Mutating a helical minibinder against a PadR family regulator

The chemical problem at this site was to cover exposed aromatic rings and prolines while also satisfying the hydroxyl groups and charges scattered among them. The target was a DNA-binding PadR family transcriptional regulator from Actinomycetes, and the binder was a helical protein of 78 residues. All structures and binding effects described here were computed, and none was measured.

Target sequence: MEKLGRVGKATLDVLDALANAEEDQHGFALAKQVGRPTGSIYPALSRLEEAGWLESYWAEPAPEGRPRRRLYHLTEEGRQAAHELLSEKRSIAARKSVGKRSVPAFPGLVES

Starting binder sequence: SDDDIEDFFDFAKFMLRRLRRLIPTDPERAKKIIDHLEDIFEGLEAEVKKAGSDRYRRKYRRYKRIFKILIKKYKERQ

Predicted complex (target, then binder):
């Protein structure tokens, strides 16, 4: 499994969503869950899979011949690395947000 | 949005170029790239249909044609 270089917000949001998922996730579902366009999600998924953080496979076809779905999940190594990365990012955000204890540490309605 | 669709096409182009390089050198990785591109093209088709733009429909058809050519080359080397 490879280390990631600089990690953008879309990649962090994908990791967070997959780390908390109870089942394997389709790219459209991930995009909707994290509130980002599919054009930012699919590059993140590809980069993570190439680096060995996640794997994907084809789900069984729908009975009426609908397009098959590609499902994604973190590998065991990827899950551990995601926990470490997300914990590190939360620690950095907490230090920057001293005096802003009532607001979320990541994107939304509030800036740093 | 148009910027999101352009980013998606740019990524598809990057992956197509990668597939072209890998077909003769690393067919196992090429197969993984093909699976990803199938998913990417389904996503592009949905975004292009939503946008309703003739320019994006033509771009989609052009990129899909390239993908089909590369799949054929991949299968010929197996």
């Amino acid at each position: 499994m490879e280390k990631l270089g600089r990690v953008g917000k879309a990649t962090l949001d994908v990791l967070d969503a997959l780390a908390n998922a109870e089942e394997d996730q389709h790219g459209f579902a991930l995009a909707k869950q994290v509130g980002r366009p599919t054009g930012s999600i699919y590059p993140a998924l590809s980069r993570l899979e190439e680096a060995g953080w996640l794997e994907s496979y084809w789900a069984e076809p729908a009975p009426e011949g609908r397009p098959r779905r590609r499902l994604y999940h973190l590998t065991e190594e990827g899950r551990q690395a995601a926990h470490e990365l997300l914990s590190e990012k939360r620690s950095i955000a907490a230090r920057k947000s001293v005096g802003k204890r009532s607001v979320p540490a990541f994107p939304g309605l509030v800036e740093s | 949005s148009d910027d999101d669709i352009e980013d998606f096409f740019d990524f598809a182009k990057f992956m197509l170029r990668r597939l072209r390089r890998l077909i003769p050198t690393d067919p196992e990785r090429a197969k993984k790239i093909i699976d990803h591109l199938e998913d990417i093209f389904e996503g592009l088709e949905a975004e292009v249909k939503k946008a309703g733009s003739d320019r994006y429909r033509r771009k989609y058809r052009r990129y899909k044609r390239i993908f089909k050519i590369l799949i054929k080359k991949y299968k010929e080397r197996q």

In the starting model, the binder's first helix laid Phe8 and Phe11 around target Tyr42, while its Arg18 paired with target Glu50. The second helix presented a largely acidic face, with Asp35, Glu38 and Asp39 near target Arg68 and Arg70. Each design was compared with the parent sequence, meaning the best one found up to that point.

Design 1. Arg29→Lys, His36→Phe and Ala46→Met together were predicted to improve binding greatly. All lay in the binder's second helix. His36 had hydrogen-bonded to target Glu49, whereas Phe36 settled against target Tyr42, Leu45, Ser46 and Tyr72, a patch that plausibly suited a nonpolar ring. Met46 kept alanine's contact with target Phe28, Lys29 gave up a marginal contact with target Glu50, and binder Phe11 lost touch with target Ser46. Although the contacts changed most at position 36, the gain belonged to the combination, which became the parent sequence.

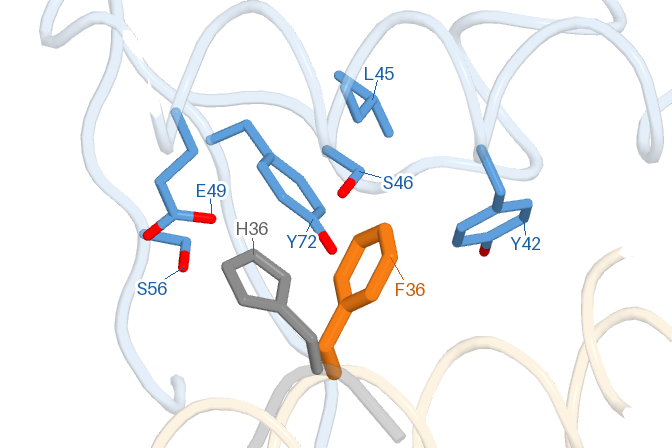
His36→Phe is shown near target Tyr42, Leu45, Ser46, Glu49 and Tyr72, with the old side chain gray, the new one orange and target residues blue. These views use one predicted model apiece and draw its polar contacts as dashes; only those that persist from model to model count as bonds in the text.

Design 2. With Phe11→Glu, Asp39→Tyr and Gly43→Val, the binder scored far below the parent sequence. Phe11 had covered target Tyr42 and Pro43, Asp39 had hydrogen-bonded to target Tyr42 and Tyr72, and Gly43 had only grazed target Phe28 and Thr38. The variant could not be placed reliably, so its contacts were unknown. Putting a charge on a nonpolar patch and removing a hydrogen-bonding carboxylate were both plausible costs, but no single mutation could be blamed.

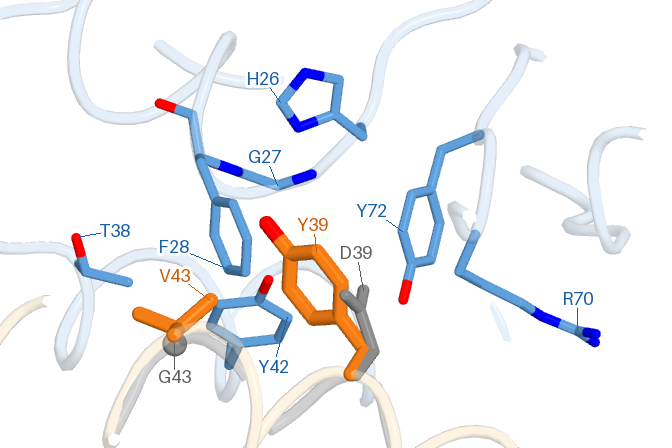
Asp39→Tyr and Gly43→Val are overlaid on the earlier design's pose, near target Phe28, Thr38, Tyr42, Arg70 and Tyr72.

Design 3. Phe8→Met, Phe36→His and Met46→Lys were predicted to destabilize the complex severely. In the parent sequence, Phe8 had rested on target Thr38, Gly39 and Tyr42, Phe36 on the patch around target Leu45, and Met46 on target Phe28. No dependable arrangement emerged for the variant. The mutations removed an aromatic ring and made the other positions more polar, so a combined loss of hydrophobic packing was a reasonable inference.

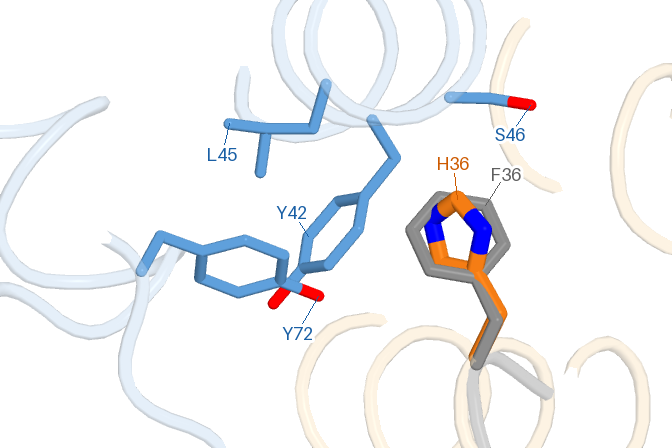
Phe36→His is laid onto the earlier design's pose beside target Tyr42, Leu45, Ser46 and Tyr72.

Design 4. After Gly43→Phe alone, the modelled interaction got much weaker. Where glycine had skimmed target Phe28 and Thr38, the new ring pressed against Phe28. However, binder Met46 lost that same partner, and binder Asp35 lost its hydrogen bond and packing with target Trp58. New hydrogen bonds from binder Asp4 to target Thr38 and the Gly39 backbone did not compensate. The ring was probably too large for the space and shifted the binder.

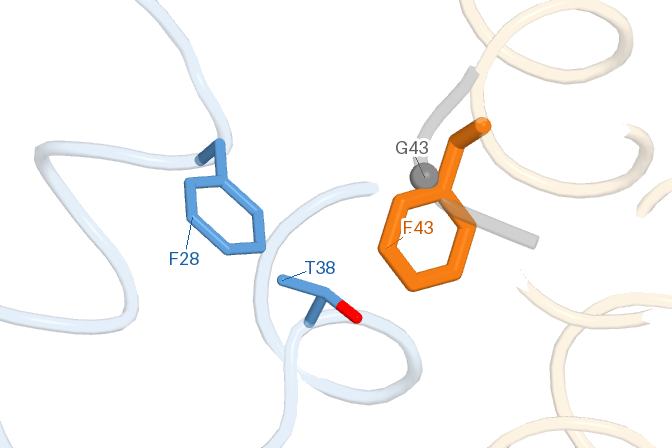
Gly43→Phe is shown with target Phe28 and Thr38.

Design 5. Glu47→Arg was expected to reduce affinity sharply. From the second helix, the glutamate had touched target Thr38 and hydrogen-bonded to it, while arginine lay against target Phe28 instead. Binder Asp4 again gained hydrogen bonds to target Thr38 and the Gly39 backbone. The result suggested that a carboxylate, a good acceptor for a threonine hydroxyl, suited this spot better than a long cation.

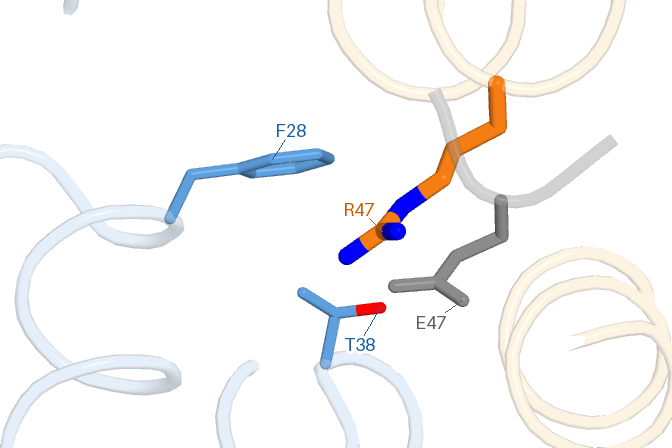
Glu47→Arg appears beside target Phe28 and Thr38.

Design 6. The single mutation Arg18→Trp scored far below the parent sequence. It removed the salt bridge between the first helix and target Glu50, and the model no longer settled on a trustworthy pose. An indole cannot replace a positive charge, so the lost pairing was a likely cause, though its bulk may also have mattered.

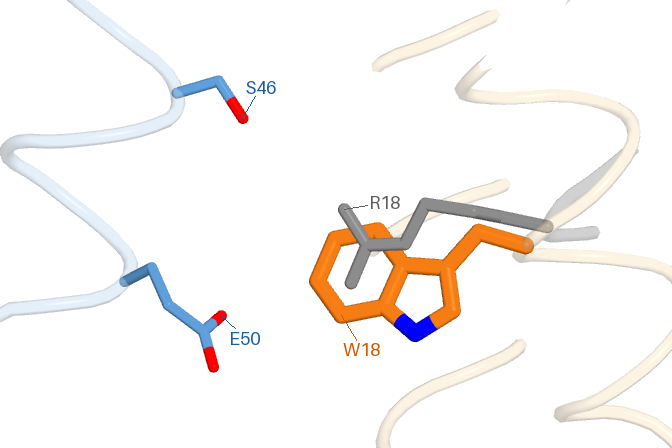
Arg18→Trp is drawn with target Ser46 and Glu50.

Design 7. Combining Phe36→Leu with Glu47→Arg was predicted to impair binding heavily. The binder gave up both its ring beside target Tyr42 and Tyr72 and its carboxylate at target Thr38, and its placement became uncertain. Since Glu47→Arg had already been very costly alone, this design said little about whether leucine could serve at position 36.

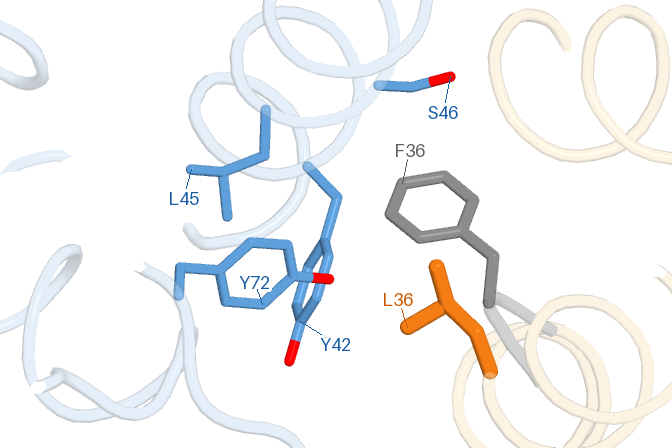
Phe36→Leu is shown among target Tyr42, Leu45, Ser46 and Tyr72.

Design 8. Asp35→Ala and Asp39→Ile made the modelled interaction far weaker. Asp35 had formed a salt bridge with target Arg70 and a hydrogen bond with target Trp58. One helical turn away, Asp39 had lain against the same arginine while bonding to target Tyr42 and Tyr72. No reliable pose was found, but neither new side chain could make such bonds, which probably left this polar region poorly satisfied.

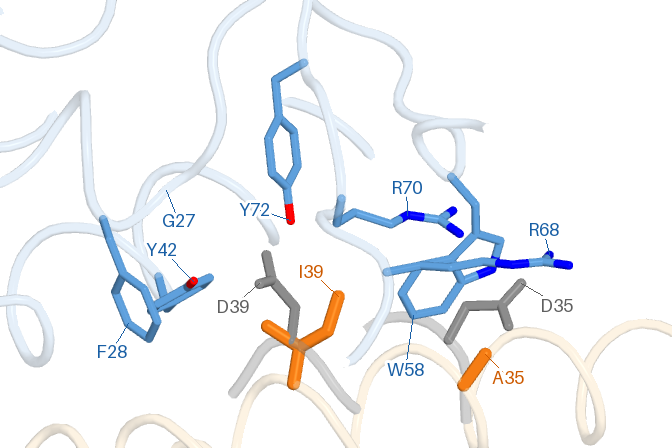
Asp35→Ala and Asp39→Ile appear with target residues including Tyr42, Trp58, Arg70 and Tyr72.

Design 9. Phe8→Tyr was predicted to destabilize the complex markedly. The phenylalanine had fitted against target Thr38, Gly39 and Tyr42, and adding just a hydroxyl left the binder without a credible placement. Glycine lets a ring come very close to the backbone, so there may have been neither room nor a hydrogen-bond partner for the extra group.

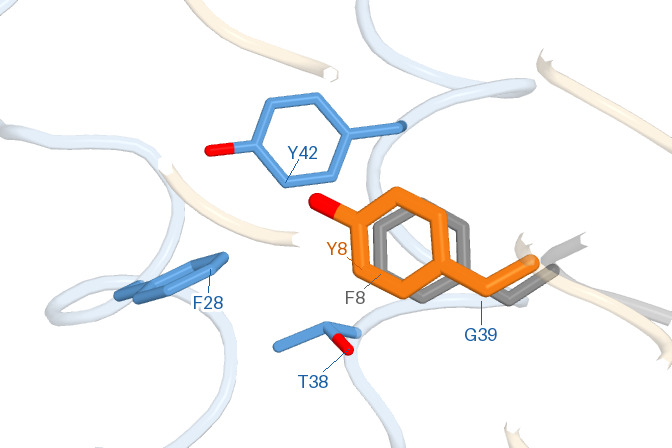
Phe8→Tyr is drawn near target Phe28, Thr38, Gly39 and Tyr42.

Design 10. The pair Phe8→Ala and Glu47→Pro was expected to reduce affinity greatly. Both original side chains had touched target Thr38, and the variant's contacts could not be established. Alanine removed most of the packing surface at position 8, while proline removed the hydrogen bond at position 47 and may have distorted the second helix. Either could have accounted for the loss.

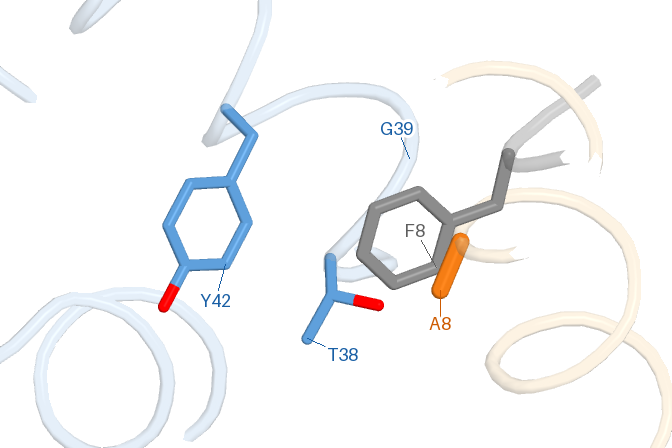
Phe8→Ala is shown against target Thr38, Gly39 and Tyr42.

Design 11. Carrying Asp4→Glu and Glu42→Asp, the binder scored below the parent sequence. Both mutations preserved charge and altered reach. Glu4 still leaned on target Pro37, but the shorter Asp42 lost the packing against target Pro67 and only brushed target Phe28 and Arg68. That lost contact was a possible cause, although position 4 could also have contributed.

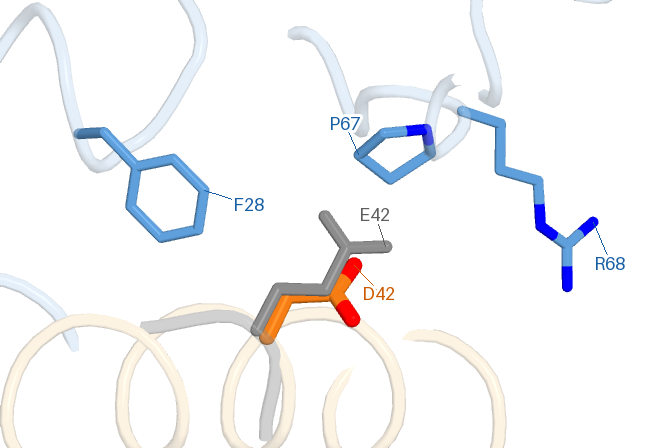
Glu42→Asp appears with target Phe28, Pro67 and Arg68.

Design 12. On its own, Asp4→Gln was predicted to impair binding. Glutamine rested on target Pro37 as aspartate had, so the contacts did not explain the decline. Together with the previous design, this hinted that a short acidic side chain suited the start of the first helix.

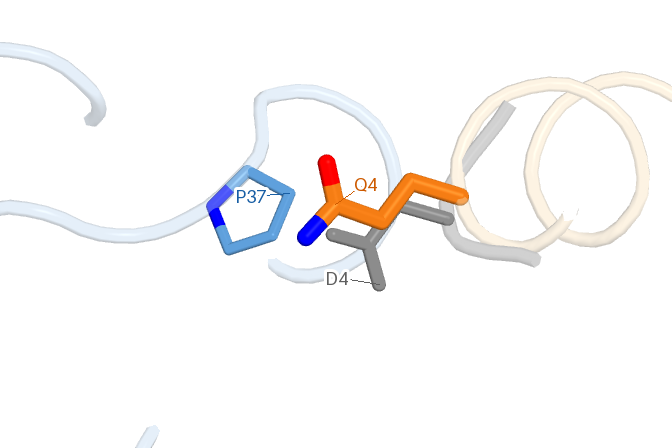
Asp4→Gln is shown beside target Pro37.

Design 13. With Lys32→Arg and Ile40→Val, both in the second helix, the modelled interaction got stronger. Neither residue at position 32 made a lasting target contact, and Val40 lay against target Tyr42 as isoleucine had. Binder Phe36 even lost its contact with target Leu45. The contacts thus offered no clear explanation, and the credit could not be divided. Both mutations were carried into the new parent sequence.

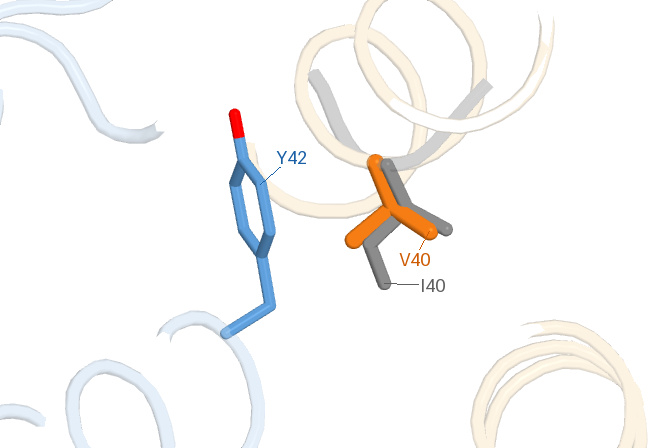
Ile40→Val is drawn next to target Tyr42.

Design 14. Phe11→Tyr, Asp35→Ser and Glu47→Gln together scored far below the updated parent sequence. They added a hydroxyl to the ring covering target Tyr42 and Pro43, removed the salt bridge to target Arg70, and neutralized the partner of target Thr38. The resulting pose was too uncertain to interpret, and any of these changes might have been responsible.

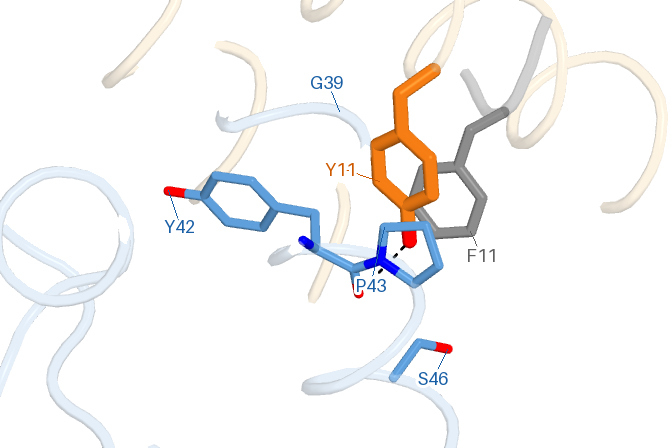
Phe11→Tyr is shown with target Gly39, Tyr42, Pro43 and Ser46.

Design 15. Gly43→Val by itself was predicted to stabilize the complex. Glycine had scarcely reached target Thr38, whereas valine nestled against target Phe28, Thr38 and Tyr42, and binder Asp39 gained a hydrogen bond to target His26. Valine apparently filled a gap too small for phenylalanine. This suggested that the companion mutations had caused the loss in design 2, although the parent sequence had changed since then. Val43 was kept.

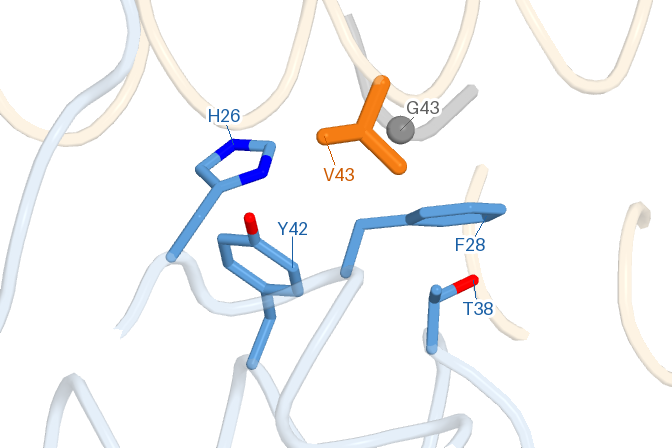
Gly43→Val appears among target His26, Phe28, Thr38 and Tyr42.

Design 16. Phe14→Glu and Ile66→Arg left predicted binding essentially unchanged. These positions, in the first and third helices, had no persistent target contact before or after mutation. Binder Lys29 gained a salt bridge to target Glu50 without evident net benefit, and the parent sequence was retained.

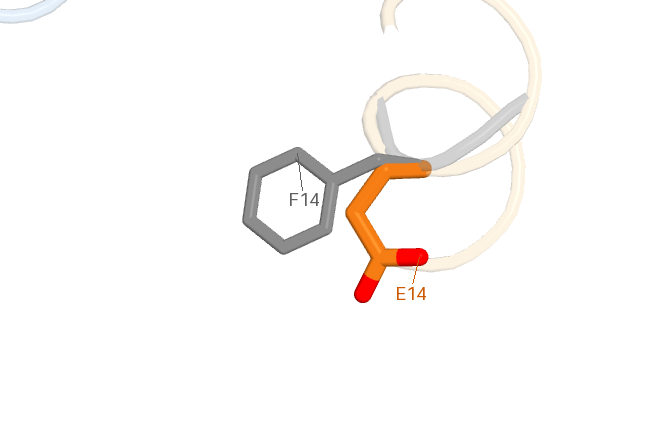
Phe14→Glu is shown with no target residue near enough to draw.

The best sequence overall was design 15, which scored far above the start and had a confidently predicted interface. It carried Arg29→Lys, Lys32→Arg, His36→Phe, Ile40→Val, Gly43→Val and Ala46→Met.

Final binder sequence: SDDDIEDFFDFAKFMLRRLRRLIPTDPEKAKRIIDFLEDVFEVLEMEVKKAGSDRYRRKYRRYKRIFKILIKKYKERQ

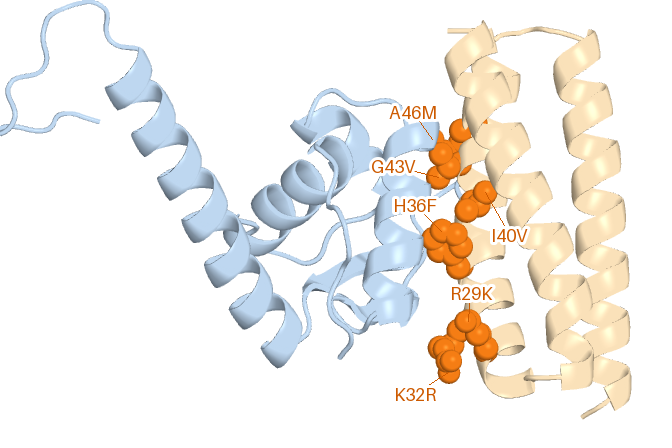
The whole final complex is shown with the target pale blue, the binder pale orange and the side chains that differ from the start as orange spheres.

The predictions favored a binder that surrounded target Tyr42 with closely fitted nonpolar side chains: phenylalanine at positions 8, 11 and 36 and valine at 40 and 43, with Met46 extending the surface to target Phe28. Around this core they favored matched polar groups, namely binder Arg18 for target Glu50, binder Asp35 for target Arg70, binder Asp39 for target His26, Tyr42 and Tyr72, and binder Glu47 for target Thr38. At the edges, the best design kept Asp4 and Glu42 against the target's prolines. Single mutations supported the choices at binder positions 4, 8, 18, 43 and 47, while the rest were tested only in combination. The predictions argued against adding a hydroxyl to the ring at 8, placing a bulky aromatic residue at 18 or 43, reversing the charge at 47, and stripping the carboxylates that faced target Arg70.